Antibody variants against a bacterial helix-turn-helix protein

The starting design is an antibody Fv that sits across several helices of a bacterial helix-turn-helix protein and a loop between them. All structures and binding effects described here are predictions; none is measured.

Target: MVQRTRFAIGGMGRAGKALKQALETYRISQNKLAVALSVDRSIVFRWFHEQTDPSGEAIVEIVQALKGIEPAAAKKFVELYLGELVEEQE

Starting design: VH: QVQLVQSGAEVKKPGASVKVSCKGSGYTFTKQTIHWVRQAPGQRLEWIGEIIDHLGIIKYNQKFKGRVTLTVDISASTAYMELSSLRSEDTAVYYCARLEVNRETESYGPIWGQGTLVTVSS VL: DVVMTQSPLSLPVTPGEPASISCRSSQSLVDEKGDNYLNWYLQKPGQSPQLLIYGASDRVSGVPDRFSGSGSGTDFTLKISRVEAEDVGVYYCMQSFADEYTFGQGTKVEIK

In silico complex, binder last:
Amino acid sequence: MVQRTRFAIGGMGRAGKALKQALETYRISQNKLAVALSVDRSIVFRWFHEQTDPSGEAIVEIVQALKGIEPAAAKKFVELYLGELVEEQE
Amino acid sequence: QVQLVQSGAEVKKPGASVKVSCKGSGYTFTKQTIHWVRQAPGQRLEWIGEIIDHLGIIKYNQKFKGRVTLTVDISASTAYMELSSLRSEDTAVYYCARLEVNRETESYGPIWGQGTLVTVSS
Amino acid sequence: DVVMTQSPLSLPVTPGEPASISCRSSQSLVDEKGDNYLNWYLQKPGQSPQLLIYGASDRVSGVPDRFSGSGSGTDFTLKISRVEAEDVGVYYCMQSFADEYTFGQGTKVEIK
Repeated sequence: MVQRTRFAIGGMGRAGKALKQALETYRISQNKLAVALSVDRSIVFRWFHEQTDPSGEAIVEIVQALKGIEPAAAKKFVELYLGELVEEQE
Repeated sequence: QVQLVQSGAEVKKPGASVKVSCKGSGYTFTKQTIHWVRQAPGQRLEWIGEIIDHLGIIKYNQKFKGRVTLTVDISASTAYMELSSLRSEDTAVYYCARLEVNRETESYGPIWGQGTLVTVSS
Repeated sequence: DVVMTQSPLSLPVTPGEPASISCRSSQSLVDEKGDNYLNWYLQKPGQSPQLLIYGASDRVSGVPDRFSGSGSGTDFTLKISRVEAEDVGVYYCMQSFADEYTFGQGTKVEIK
């Protein structure tokens, strides 16, 4: 089954881009996030560099992992990922 | 301390399917990235795919997409690889493995199952 | 696909002498922080592969210090400073930079 989603259209709100900025802003290493998620560092690297984008399930786990490390980073990630989409309506 | 124990050798005819199991033992088989790799006789190692069940991530080598299915049964601490529409060139030893380490969790790091020989003969 | 090329493919070695194995990738495996996504594995005769080196140069705990990895980007080297009988087997490099992982052809190290 071929799935075409709104996520593929134009690339707006890419989670990897938001993740990169949140990690840089709060000085959270890719490795620290990988440990918190129980994944290999290479998967976080590929998100960080937009080679692949995290799934919806992974986004939830990313937010929860960031909350455990630095709650402000979790909030920033959500704002960066979804804020552009919401701001156009506010 | 984590061990990956695979199911036994299988002989199959072309067109059949095979399902190889990979059971984690020693420690709880949770929140693990499981890779599948194969090695045909005299050939290099070939990556089949990975499953990161707790994140809902499954990735396949495009060569096998459409013929391979990776699953995990958490309650049984077991990962599975099913390969369908078997051909003679699918004859190989199939491994489940953790291919990489995290520098901070190295003690739970790389481990390979013992391998499962799948022979496909006409 | 990222193509990984090893040389030599066969490496007979006199015990106690050094050995050197080259691995080259068709594209860079280094990130902006200088980390390389390149691993070295050893498959001893009749055994499953085992990880020796990750990140191009980091030894797994318990791997003897006669094994060393070096290189960055597209060119990598595994060296064994003094080969021992237990070091025989096939050595593989692998990249985990790209979404699909690929291995080199393998280098068979044997005592001559």

Numbering is sequential along each chain. Antibody residues are marked heavy or light; unmarked residues belong to the target.

Heavy Ile52 and Leu55 cover a largely hydrophobic patch around Val39, Ile43, Trp47 and Ala58. Light Tyr37 and Phe97 lie against target Phe45. Arg46 forms salt bridges with heavy Glu50 and light Asp99, and Arg41 with light Asp35. Each variant is built on the best design so far, the template.

1. Heavy p.Ile52Leu, p.Gly56Arg and p.Asn102Thr accompany light p.Ser96Asn. The isoleucine touches Val39 and Ile43, and the serine backbone hydrogen-bonds to Arg46. The variant is predicted to be neutral. Heavy Arg56 pairs with Glu57, but backbone bonds to Arg46 disappear, perhaps cancelling the gain.

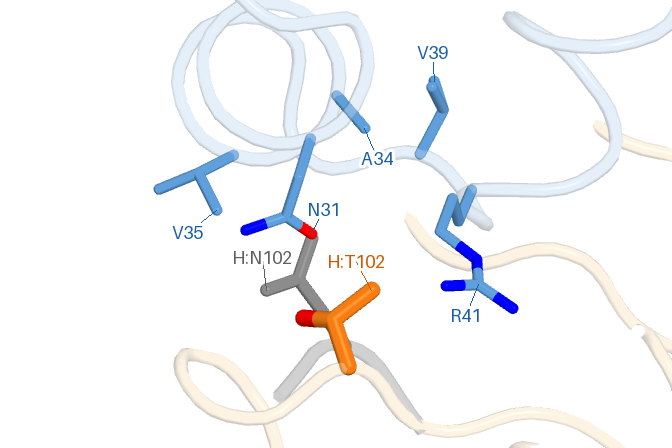
Heavy p.Asn102Thr near Asn31, Val35 and Arg41, with the old side chain gray, the new one orange and target residues blue. Dashes in these pictures mark polar contacts in a single prediction; the text counts only contacts that most of the models share.

2. Heavy p.Lys31Asn, p.Ile57His, p.Asn102Ile and p.Glu104Tyr come together. The lysine rests on Ser38, and the glutamate bonds to target Asn31. Predicted affinity is essentially unchanged. Heavy His57 meets Ile43 and heavy Ile102 covers Val35 and Val39, apparently trading polar contact for packing.

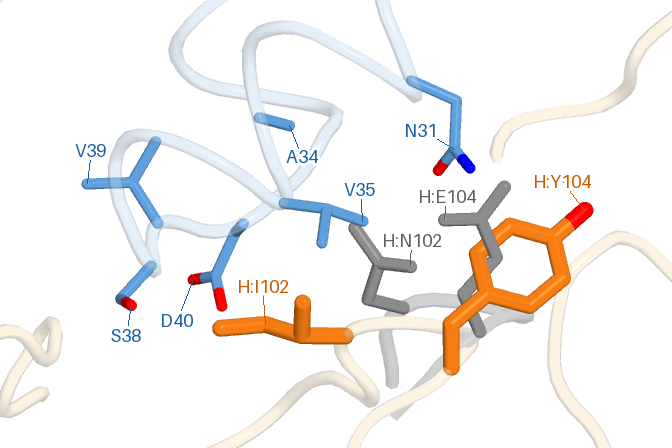
Heavy p.Asn102Ile and p.Glu104Tyr near target Asn31, Val35 and Val39.

3. The mutations are heavy p.Leu55Arg, p.Ile57Phe, p.Arg103His and p.Thr105Leu. The leucine nestles against Val39, Trp47 and Ala58; the others only graze the target. This variant is predicted to bind worse. It cannot be placed reliably, so a mismatch between arginine and the hydrophobic patch is only a guess.

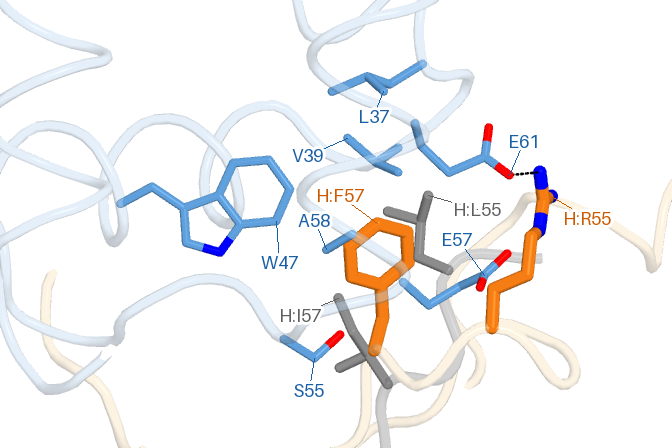
Heavy p.Leu55Arg and p.Ile57Phe with Val39, Trp47 and Ala58.

4. Heavy p.Glu100Pro joins light p.Asp31Ser, p.Tyr37His and p.Tyr101His. The glutamate lies by Asp40, the aspartate touches Phe45, and the tyrosines bond to Arg41, Ser42 and Arg46. The computed effect is neutral. The antibody shifts and these contacts largely vanish; relief of repulsion from Asp40 may compensate.

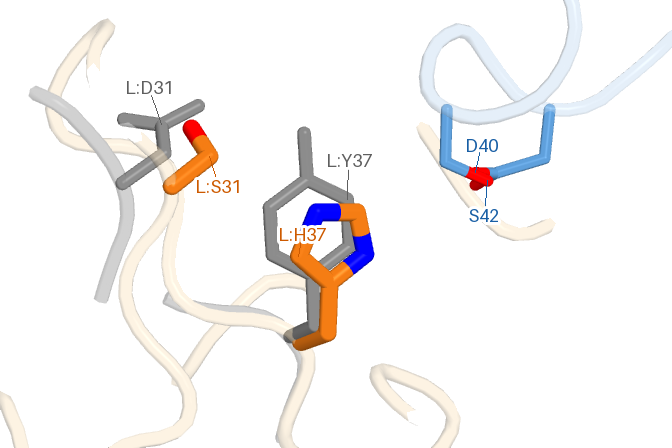
Light p.Tyr37His and p.Asp31Ser with Asp40 and Ser42, the old binder overlaid on the new pose.

5. Heavy p.His35Pro and p.Ile52Asn, with light p.Ala98Phe, alter residues that respectively brush Asp40, touch Val39 and Ile43, and bond to Arg46. Predicted binding stays about level. The pose moves, and heavy Ile57 takes over Ile43. The bond from light 98 to Arg46 survives, probably because it uses the backbone.

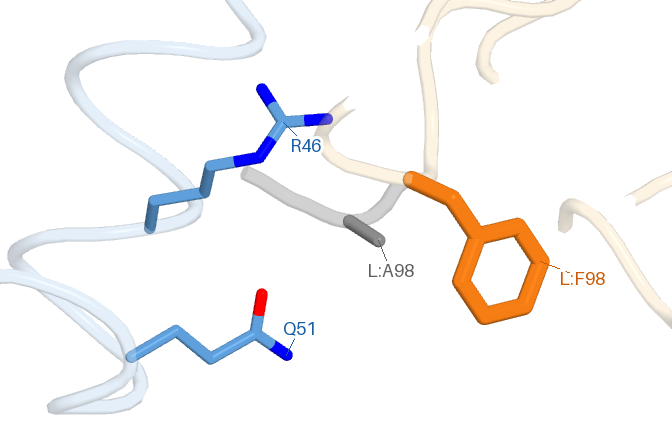
Light p.Ala98Phe near Arg46 and Gln51.

6. Heavy p.Gly56Asp and p.Glu104Tyr come with light p.Tyr101Ile. The glycine skims Glu57, the glutamate bonds to Asn31, and the light tyrosine to Ser42 and Arg46. Predicted affinity decreases, and no dependable pose emerges. Since variant 2 tolerates heavy Tyr104, the likelier causes are an acid near Glu57 or the lost light tyrosine.

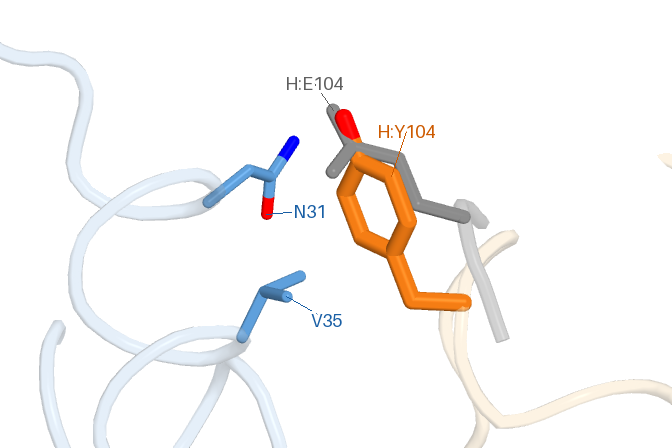
Heavy p.Glu104Tyr with Asn31 and Val35.

7. Heavy p.Leu99Phe, p.Asn102Asp and p.Pro110Glu are combined with light p.Lys33Tyr. The asparagine faintly touches the Val35 region; the others have no stable contact. The variant is predicted to bind far better and becomes the template. In a shifted pose, heavy Phe99 meets Val39 and Asp40, heavy Val101 and Arg103 settle on Val35, and light Tyr33 reaches Lys20, Gln30 and Phe48. The broader interface plausibly explains the gain, though no mutation is isolated.

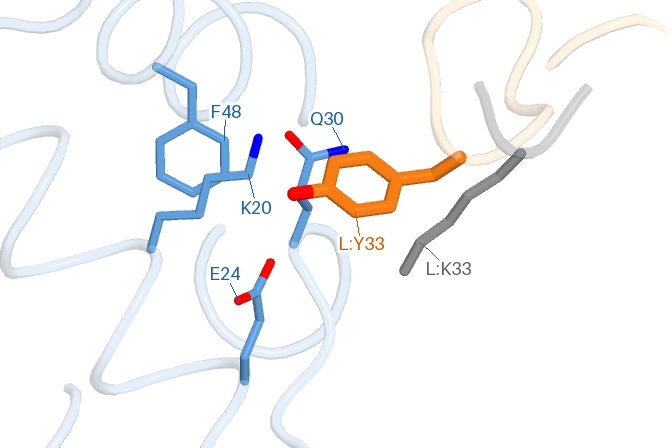
Light p.Lys33Tyr near Lys20, Glu24, Gln30 and Phe48.

8. Heavy p.Phe99Tyr and light p.Tyr33Phe alter both new aromatics, alongside light p.Tyr37Leu and p.Ala98Gly. Light Tyr37 lies on Arg41, Ser42 and Phe45, and the alanine backbone bonds to Arg46. The result is computed to be strongly unfavorable. Heavy Tyr99 loses Val39, light Phe33 loses Lys20, and light Leu37 loses Arg41, suggesting that packing erodes on both chains.

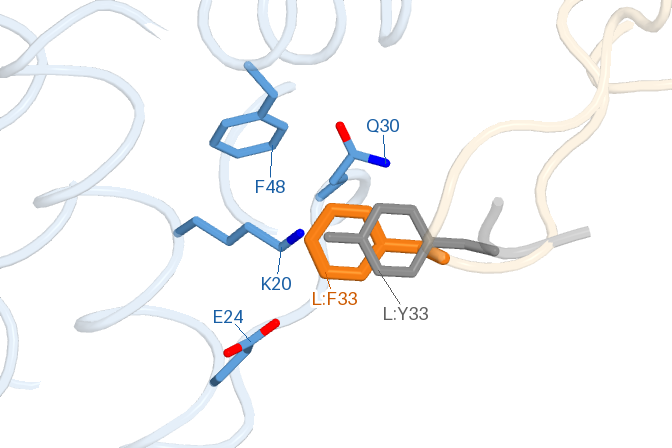
Light p.Tyr33Phe near Lys20, Gln30 and Phe48.

9. Heavy p.Phe99Tyr and light p.Tyr33Phe and p.Ala98Gly recur, now with light p.Tyr101Ala, at a residue bonded to Ser42. Predicted affinity decreases sharply. Heavy Tyr99 bonds to the Val39 backbone, but light Ala101 falls short of the target. Keeping light Tyr37 does not rescue this combination, which casts suspicion on the shared mutations without clearing the alanine.

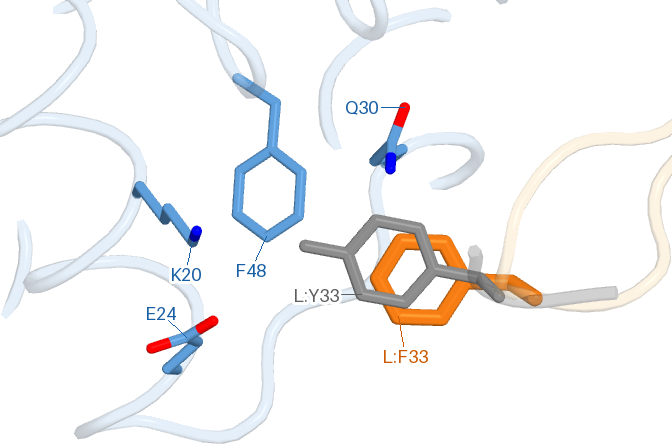
Light p.Tyr33Phe with Lys20, Glu24, Gln30 and Phe48.

10. Heavy p.Lys31Asn, p.His54Gln and p.Phe99Arg accompany light p.Tyr101Met. In the template, the lysine pairs with Glu61, the histidine bonds to the Leu37 backbone, and the aromatics meet Val39 and Ser42. The set is predicted to be deleterious. Heavy Arg99 gains a salt bridge to Asp40, apparently too little to replace those interactions.

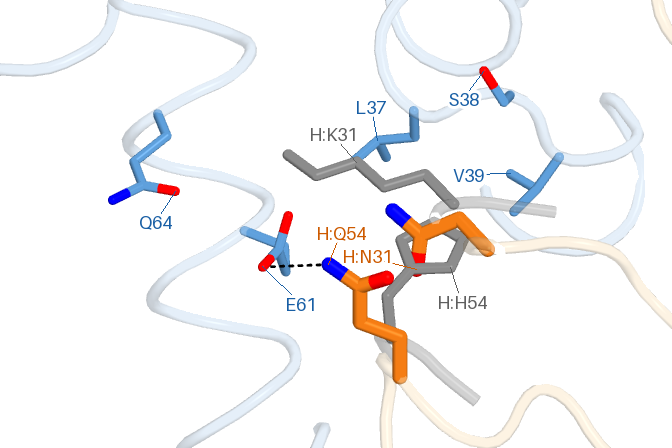
Heavy p.His54Gln and p.Lys31Asn near Leu37, Ser38 and Glu61.

11. Heavy p.Phe99Leu and light p.Tyr33Lys restore starting residues, while heavy p.Tyr108Arg replaces a ring touching Asn31, Val35, Asp40 and Arg41. Predicted affinity hardly moves. The leucine keeps Val39, the lysine makes only glancing contact, and the arginine bonds to Asn31 and pairs with Asp40. Either that salt bridge compensates or the aromatics are dispensable.

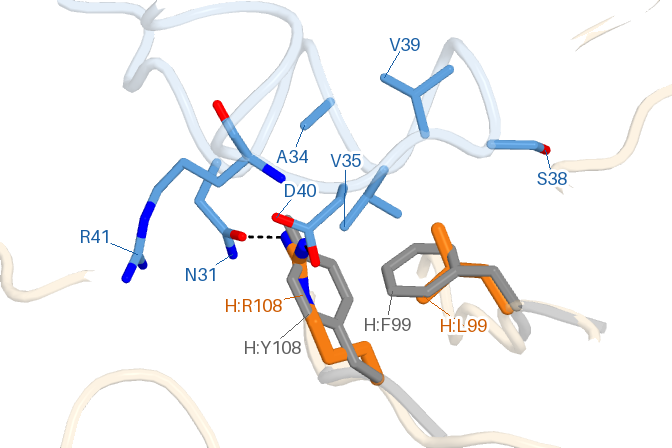
Heavy p.Tyr108Arg and p.Phe99Leu near Asn31, Val39 and Asp40.

12. Heavy p.Phe99Leu and light p.Tyr33Lys return with heavy p.Arg103Lys and light p.Ala98Ser, at residues contacting Val35 and Arg46. This is also predicted to be neutral. Those contacts persist, and light Lys33 bonds to Gln30. The gain in variant 7 may therefore owe more to heavy Asp102 or Glu110, perhaps through loop shape, than to the conspicuous aromatics.

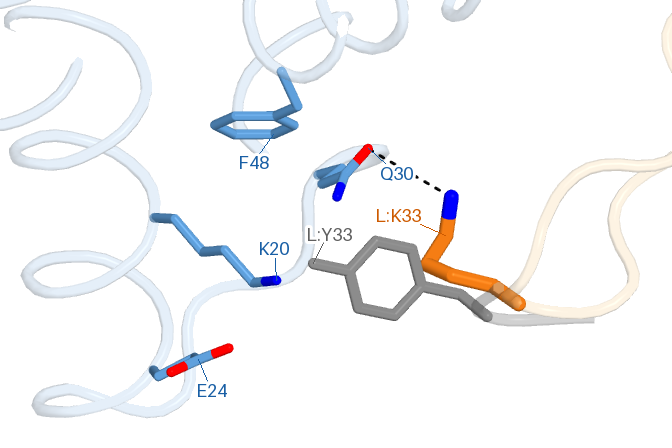
Light p.Tyr33Lys near Lys20, Gln30 and Phe48.

13. Heavy p.Ile52Leu, p.Leu55Trp and p.Phe99Leu reshape side chains lying on Val39, Ile43, Trp47 and Ala58. By the model, this variant is less likely to bind. The tryptophan touches more surface, but heavy Leu52 loosens, heavy Lys31 loses Glu61, and heavy His54 loses its Leu37 bond. Both new leucines appear in neutral variants, so the tryptophan's bulk is the leading suspect.

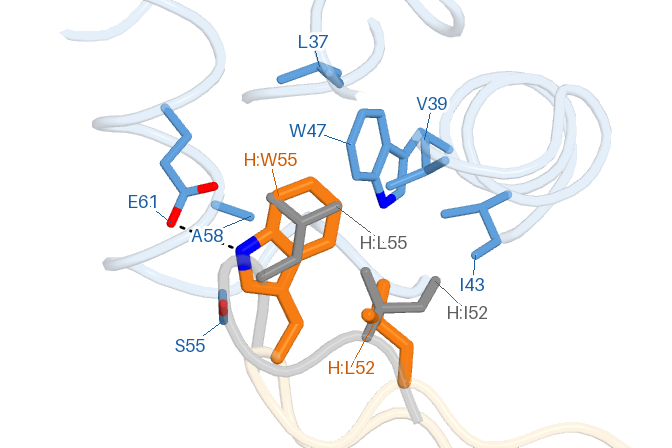
Heavy p.Leu55Trp and p.Ile52Leu near Val39, Ile43, Trp47 and Glu61.

14. Heavy p.Gln32Phe and p.Asp53Lys join light p.Val60Ile. Only the glutamine even brushes the target, at Ser38. Predicted affinity increases, and this becomes the template. None of the new residues makes lasting contact, but light Asn36 now bonds to Arg41 and light Tyr54 to Asp40, so the benefit is probably indirect.

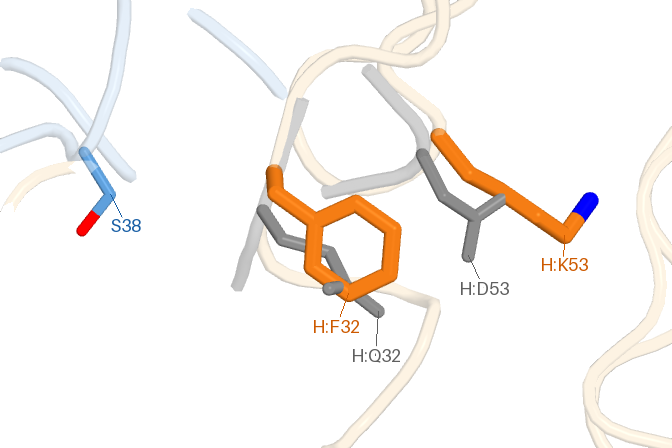
Heavy p.Gln32Phe and p.Asp53Lys with Ser38.

15. Heavy p.Ile52Tyr and p.Phe99Tyr change residues resting on Val39, and light p.Tyr101Leu replaces a partner of Ser42 and Arg46. The variant is predicted to bind far worse. Both new tyrosines retain the packing, and heavy Tyr99 even bonds to Asp40, but the leucine cannot supply the old hydrogen bonds. That loss, or the cost of accommodating new hydroxyls, may be responsible.

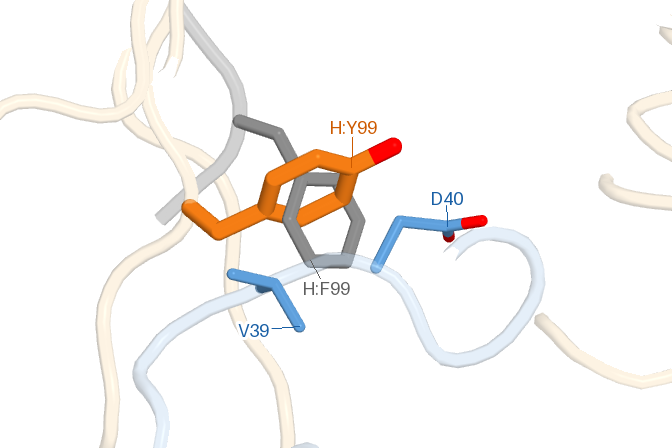
Heavy p.Phe99Tyr near Val39 and Asp40.

16. Heavy p.Phe29Ser, p.Ile58Thr, p.Glu104Ala and p.Gly109Ser all affect residues without stable target contact in the template. The combination is predicted to be beneficial and is carried forward. The replacements also stay off the target, so the contacts do not explain the gain.

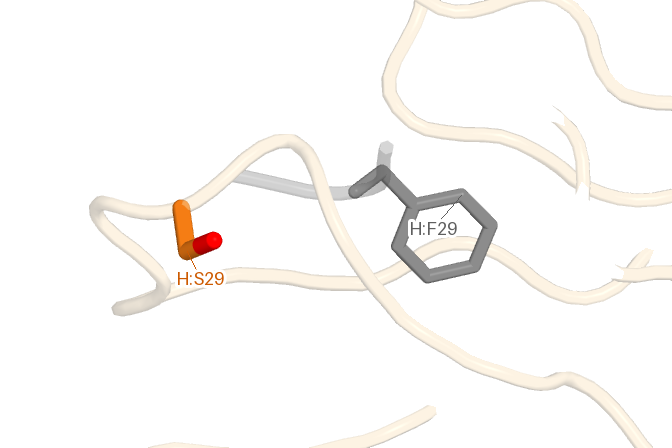
Heavy p.Phe29Ser, with the old binder overlaid on the new pose and no target residue close enough to draw.

17. Heavy p.His54Tyr comes with light p.Ser28Asn and p.Ser96Asp. The histidine bonds to the Leu37 backbone, light Ser28 is off the interface, and light Ser96 grazes Asp40 and Ser42. The variant is computed to be highly unfavorable. The tyrosine keeps the Leu37 bond, but heavy Leu55 loses Trp47, and light Asp96 sits close to Asp40. Disturbed packing and charge repulsion are both plausible causes.

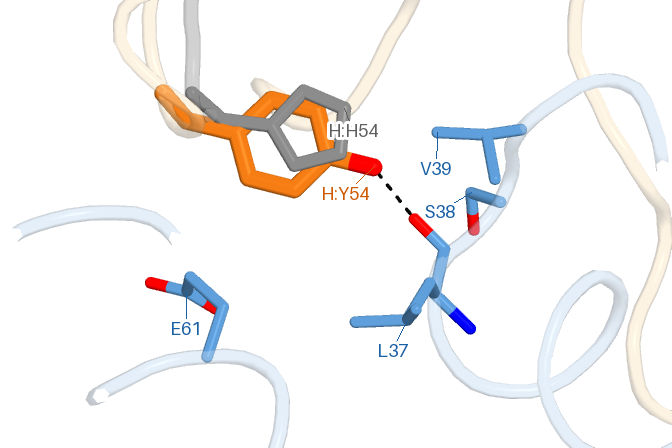
Heavy p.His54Tyr near Leu37, Val39 and Glu61.

The best design is variant 16, which accumulates the mutations of variants 7, 14 and 16 and is predicted to bind far better than the start.

Final design: VH: QVQLVQSGAEVKKPGASVKVSCKGSGYTSTKFTIHWVRQAPGQRLEWIGEIIKHLGITKYNQKFKGRVTLTVDISASTAYMELSSLRSEDTAVYYCARFEVDRATESYSEIWGQGTLVTVSS VL: DVVMTQSPLSLPVTPGEPASISCRSSQSLVDEYGDNYLNWYLQKPGQSPQLLIYGASDRISGVPDRFSGSGSGTDFTLKISRVEAEDVGVYYCMQSFADEYTFGQGTKVEIK

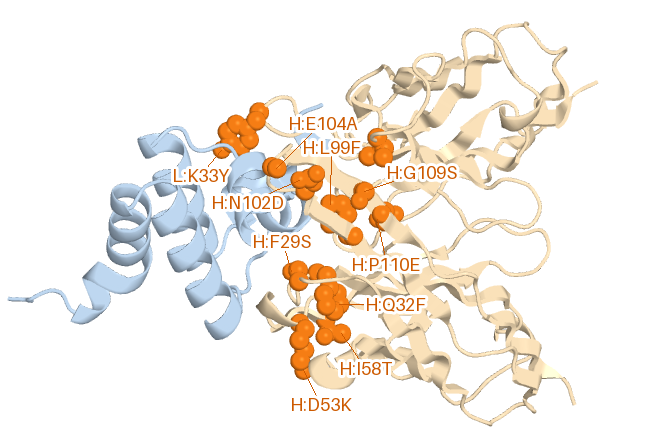
The final complex, with the target pale blue, the binder pale orange and side chains that differ from the start as orange spheres.

The predictions favor moderately sized hydrophobic side chains over the surface around Val39 and Trp47: leucine at heavy 55 and phenylalanine or leucine at heavy 99, supported by heavy Ile52 and Val101. Around Ser42, Phe45 and Arg46, the favored design keeps the aromatics light Tyr37, Phe97 and Tyr101. Complementary charges complete the interface: heavy Lys31, Glu50, Lys59 and Glu106 pair with target Glu61, Arg46, Glu50 and Lys32 respectively, and light Glu32 with target Lys20.

The predictions disfavor variants with arginine or tryptophan at heavy 55, tyrosine or arginine at heavy 99, a replaced heavy His54, a nonaromatic residue at light 101, or an acid at light 96 beside Asp40. Each warning is an inference, because mutations always come in groups. Positions outside the contact surface also deserve attention, since every predicted improvement includes at least one.